# Shaping a nanobody against the MsrB domain of Helicobacter pylori

The target is the MsrB domain of peptide methionine sulfoxide reductase MsrA/MsrB from *Helicobacter pylori*.

Target sequence: DEVLKKKLTKLQYEVTQNKHTEKPFENEYYNKEEEGIYVDITTGEPLFSSADKYDSGCGWPSFSKPINKDVVKYEDDESLNRKRIEVLSRIGKAHLGHVFNDGPKELGGLRYCINSAALRFIPL

Starting nanobody, numbered sequentially rather than by an antibody scheme: QLQLVESGGGLVQAGGSLRLSCTASGSYKYAGWFRQGPGKEREFVAYIENNGGELYYADSVKGRFTISRDNAKNTLYLQMNSLKSEDTAVYYCAATPMSSVRGPVWGKGTRVTVSS

All structures and binding effects described here are predicted by computation, not measured at the bench.

## CDR3 and the neighbouring loops

The first mutant combines p.Glu49Asp in CDR2 with p.Val101Ala, p.Arg102Val and p.Pro104Met in CDR3, and it comes out far ahead of the starting design in the prediction. The start has no reliable placement on the target, but the mutant does. Its Asp49 forms a salt bridge with target Arg82, its Val102 rests against target Tyr54 and Pro104, and its Met104 lies against target Phe25 and Gly57. Binder Ala101 only grazes the surface.

Nonpolar side chains plausibly suit these aromatic and proline rings, though no single change can take the credit. All four carry forward into the reference, the best design so far.

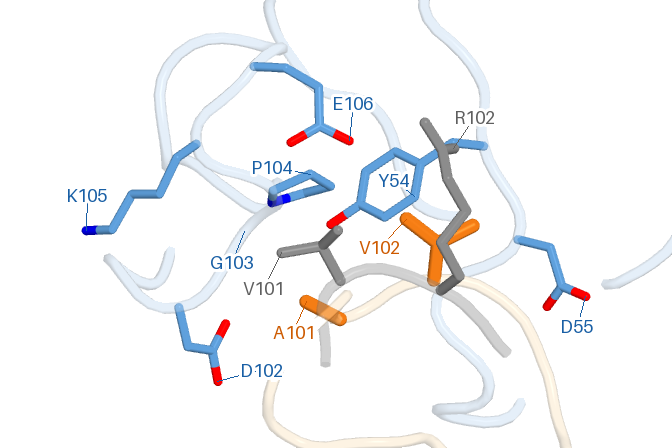
Binder changes p.Val101Ala and p.Arg102Val near target Tyr54, Asp55 and Pro104, with old side chains gray, new ones orange and target residues blue. Each close-up shows one of several predicted models, with close polar atoms joined by dashes; only those that persist from model to model count as bonds in the text.

Pairing p.Tyr30Asn in CDR1 with p.Gly103Asn in CDR3 is predicted to impair binding severely. In the reference, binder Tyr30 leans on target Cys58 and Arg111 and hydrogen-bonds to target Asp102 and Arg111. Binder Gly103 makes a backbone-to-backbone hydrogen bond with target Asp55. The mutant cannot be placed with confidence, and either change could be responsible. Neither is kept.

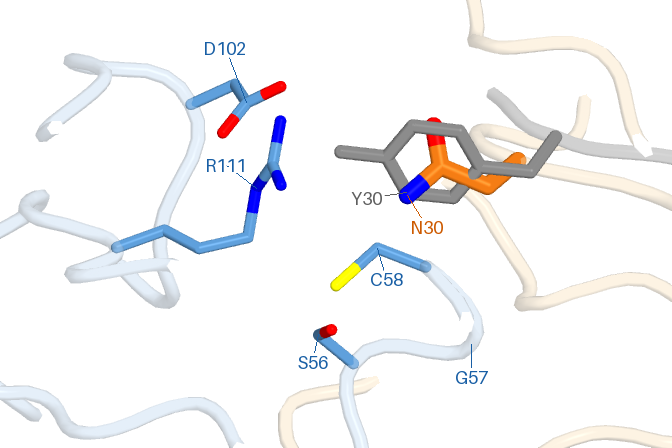
Binder change p.Tyr30Asn beside target Cys58, Asp102 and Arg111.

With p.Tyr47Met, on the strand leading into CDR2, and p.Met104Trp, the nanobody falls far behind in the prediction. Binder Tyr47 normally sits against target Phe25 and Cys58 and hydrogen-bonds to the backbone of target Gly57, sharing this patch with binder Met104. Methionine lacks tyrosine's ring and hydroxyl, and tryptophan may crowd the site. No convincing complex emerges, so the reference stands.

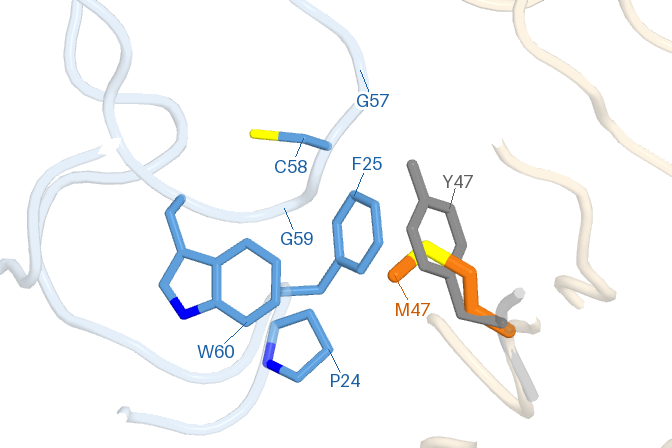
Binder change p.Tyr47Met with target Pro24, Phe25, Gly57 and Cys58.

The mutant carrying p.Asn51Ala in CDR2 and p.Ser99Asn in CDR3 underperforms in silico and is set aside. Its position on the target becomes uncertain, which the contacts do not explain: binder Asn51 merely brushes target Arg82, and binder Ser99 has no consistent partner.

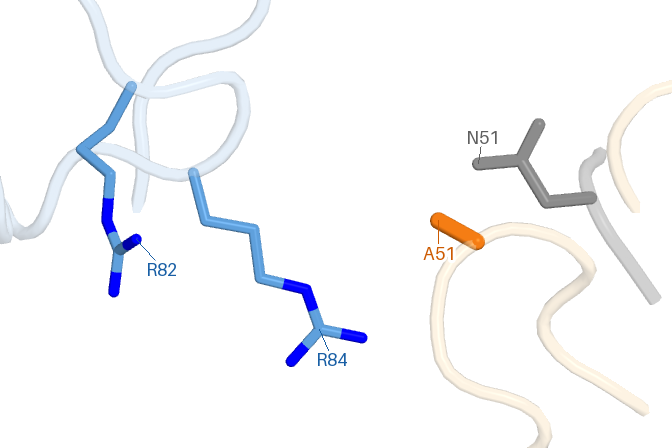
Binder change p.Asn51Ala near target Arg82 and Arg84.

## Around the target's Ser56 and Asp102 loops

Two adjacent CDR1 changes, p.Lys29Gly and p.Tyr30Asn, come out slightly behind in the prediction. Binder Lys29 lies against target Asp102 and hydrogen-bonds to its backbone, whereas glycine makes no lasting contact. Binder Asn30 trades the tyrosine's contacts for a hydrogen bond to the backbone of target Ser56.

Elsewhere, CDR2 gains contacts with target Arg82, Arg84 and Asp102, while binder Tyr47 loses target Phe25 and its bond to Gly57, and binder Tyr56 loses target Pro24. The gains may partly offset the losses, but the reference is retained.

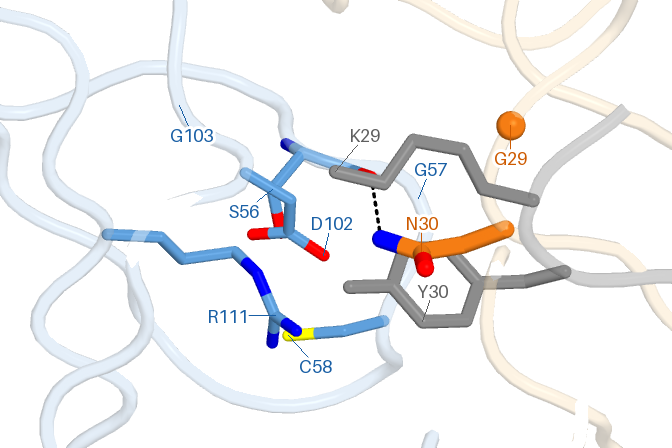
Binder changes p.Lys29Gly and p.Tyr30Asn near target Ser56, Asp102 and Arg111.

In CDR3, p.Ala101Ile together with the reversion p.Val102Arg is predicted to impair binding, and both are dropped. Binder Ala101 skims the target's Tyr54–Ser56 and Asp102–Pro104 loops, where isoleucine may be too bulky. Arginine puts a long, charged chain where valine meets target Tyr54 and Pro104. Either could explain why this mutant has no dependable docking position.

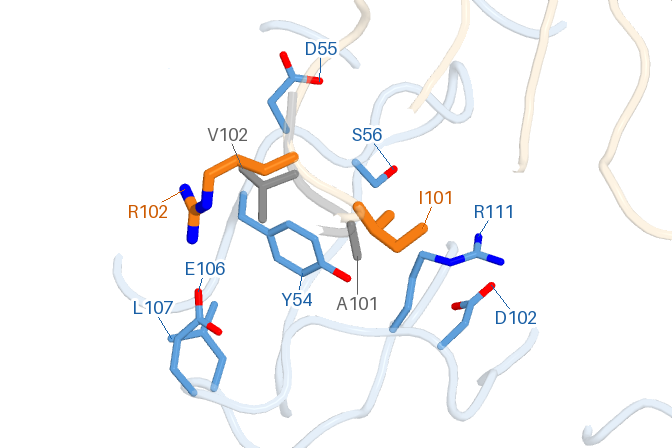
Binder changes p.Ala101Ile and p.Val102Arg with target Tyr54, Asp55, Ser56 and Asp102.

Combining p.Tyr30Asn with p.Gly52Ser in CDR2 slightly outperforms the reference in silico. Binder Asn30 only just reaches target Cys58, but position 52, previously without a steady partner, makes a backbone hydrogen bond to target Arg82. Binder Tyr47 adds contact with target Pro24 and a hydrogen bond to the backbone of target Cys58, and binder Asn51 meets target Phe100. The binder's Asp49 loses its salt bridge, and its Thr96 loses a hydrogen bond to target Ser56.

Tyr30 thus looks replaceable despite its contacts, perhaps because the surrounding interface readjusts. This mutant becomes the reference.

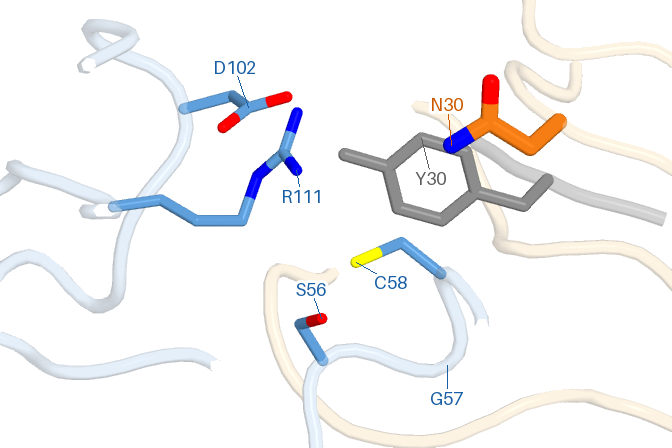
Binder change p.Tyr30Asn among target Ser56, Cys58, Asp102 and Arg111.

## CDR2, the target's arginines and the Asp55 backbone

The pair p.Ser52Lys and p.Gly103Asn underperforms badly in silico and is discarded. The replaced residues make backbone hydrogen bonds to target Arg82 and Asp55, respectively, and the mutant has no trustworthy placement. Lysine may be repelled by target Arg82 and Arg84, while asparagine may disturb a backbone shape that glycine adopts easily.

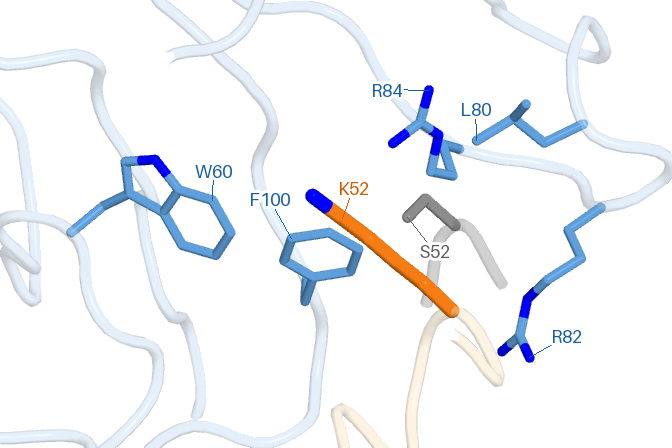
Binder change p.Ser52Lys near target Arg82, Arg84 and Phe100.

When p.Asn51Ser accompanies p.Gly103Asn, the result is again far behind in the prediction. The reference, which stays, has Asn51 against target Phe100 and Gly103 bonded to target Asp55. The mutant's model is too uncertain to show what becomes of either contact.

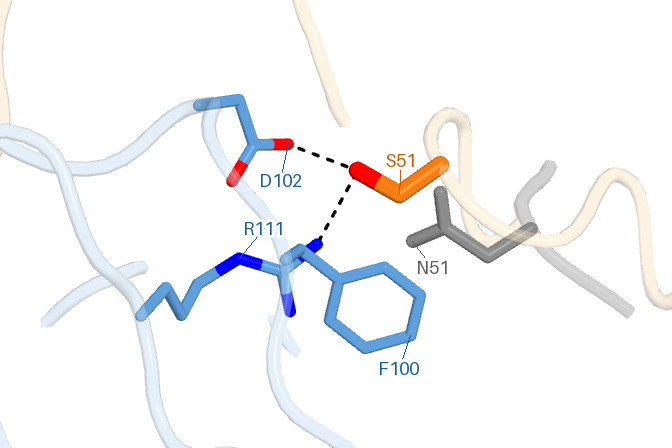
Binder change p.Asn51Ser with target Phe100, Asp102 and Arg111.

Joining p.Asn51Ser to p.Ser52Asp is predicted to improve binding. Binder Ser51 keeps the contact with target Phe100 and adds a hydrogen bond to target Arg111. Binder Asp52 gives up the backbone bond to target Arg82 and settles against target Arg84. A negative charge plausibly suits this arginine-rich patch, although no salt bridge appears for Asp52. Both changes enter the reference.

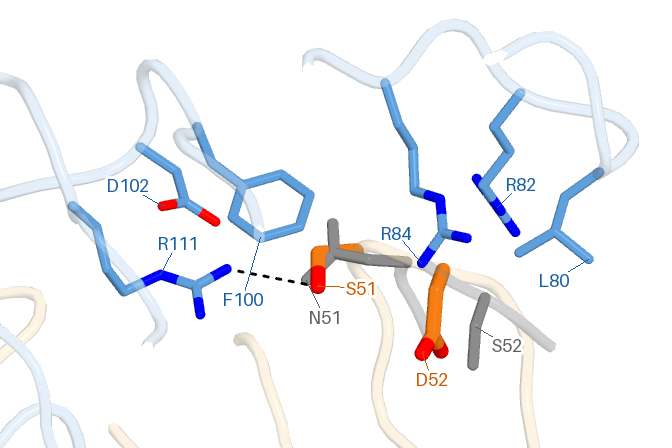
Binder changes p.Asn51Ser and p.Ser52Asp among target Arg82, Arg84, Phe100 and Arg111.

For p.Ser51Ala with p.Gly103Asn, the prediction is greatly impaired binding, and the pair is not kept. Binder Ala51 still touches target Phe100 and gains a backbone hydrogen bond to target Arg82, but loses the bond to target Arg111. Binder Asn103 lies against target Asp55 without the backbone pairing that glycine makes. Every mutant containing Asn103 has fallen far behind, which casts suspicion on that lost bond, though the change never appears alone.

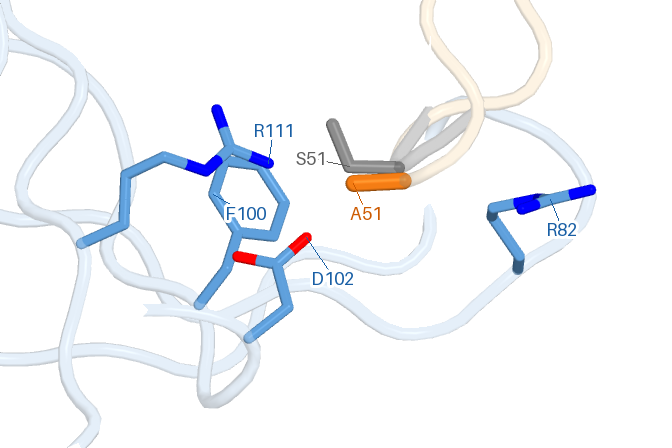
Binder change p.Ser51Ala beside target Arg82, Phe100 and Arg111.

## CDR2 and its flanks

A mutant with p.Tyr47Met, p.Ser51Lys, p.Gly53Ile and, in CDR3, p.Ser100Val comes out far behind in the prediction and is rejected. It has no credible binding position. It removes the tyrosine that spans target Pro24, Phe25, Gly57 and Cys58, and puts a positive charge where serine bonds to target Arg111. Binder Gly53 and Ser100 make only glancing contact with target Arg82 and Pro104, respectively, so their part in the result is unclear.

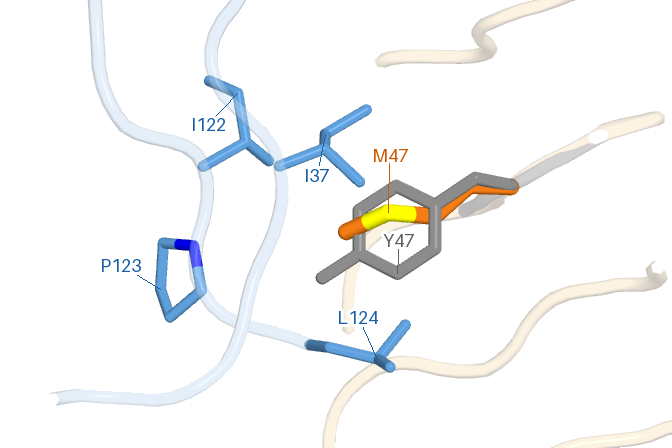
Binder change p.Tyr47Met, with the old binder laid onto the new pose, near target Ile37, Ile122, Pro123 and Leu124.

Together, p.Ser51Ala and p.Asp52Ser come out about level with the reference in the prediction. Binder Ala51 keeps target Phe100 but loses the hydrogen bond to target Arg111, which now forms a salt bridge with binder Asp49. Binder Ser52 touches target Arg84 and Phe100 and makes a backbone hydrogen bond to target Arg82. Farther off, binder Tyr47 exchanges contact with target Pro24 for Gly57, and binder Phe44 leaves target Glu26. These trades seem to cancel, suggesting that a charge at position 52 is not essential. The reference is unchanged.

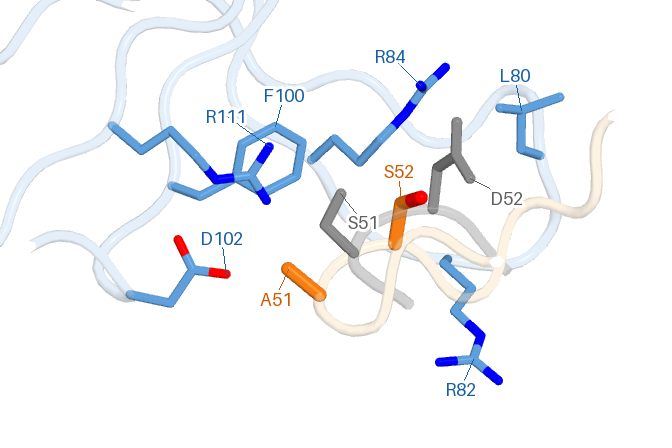
Binder changes p.Ser51Ala and p.Asp52Ser with target Arg82, Arg84, Phe100 and Arg111.

Making p.Ser51Ala alongside p.Glu54Asp leaves predicted binding essentially the same. Again binder Ala51 keeps target Phe100, binder Asp49 takes over target Arg111, and binder Phe44 loses target Glu26. Where binder Glu54 only brushes target Leu80, the shorter Asp54 forms a salt bridge with target Arg82, as does binder Asp52. The new bridges bring no net gain, perhaps because pairing charges costs them favorable contact with water. The reference stays.

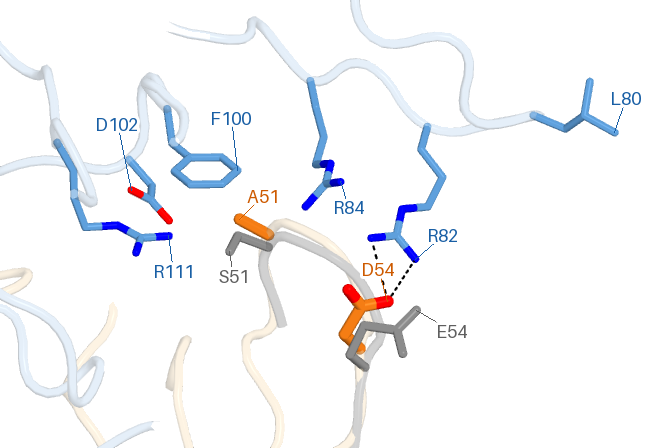
Binder changes p.Ser51Ala and p.Glu54Asp near target Leu80, Arg82, Phe100 and Arg111.

## The whole interface

The best design differs from the start by p.Tyr30Asn, p.Glu49Asp, p.Asn51Ser, p.Gly52Asp, p.Val101Ala, p.Arg102Val and p.Pro104Met. It far outperforms the starting nanobody in silico, with moderate confidence in the modelled interface.

Final sequence: QLQLVESGGGLVQAGGSLRLSCTASGSYKNAGWFRQGPGKEREFVAYIDNSDGELYYADSVKGRFTISRDNAKNTLYLQMNSLKSEDTAVYYCAATPMSSAVGMVWGKGTRVTVSS

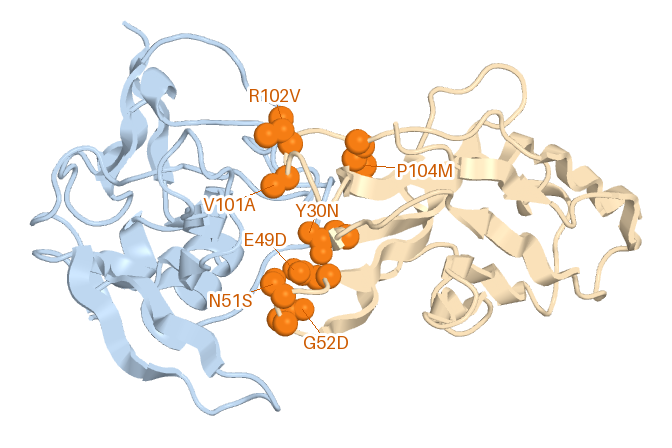
The whole final complex, with the target pale blue, the binder pale orange and side chains that differ from the start as orange spheres.

The predictions favor an aromatic binder face against target Pro24 and Phe25, supplied by the nanobody's Phe34, Phe44, Tyr47 and Tyr56, with Tyr47 also hydrogen-bonding to the target backbone. In CDR3 they favor a small residue at 101 and nonpolar Val102 and Met104 flanking Gly103, whose backbone pairs with target Asp55. Binder Lys29 and Asp59 add modelled salt bridges to target Asp102 and Lys23, respectively.

Facing target Phe100 and the nearby arginines, the predictions favor small or acidic CDR2 residues: serine or alanine at 51, and aspartate or serine at 52. Further salt bridges there bring no evident benefit. The choices to avoid, all inferred from combined changes, are asparagine at binder position 103, methionine at 47, lysine at 51 or 52, and larger side chains at 101, 102 or 104.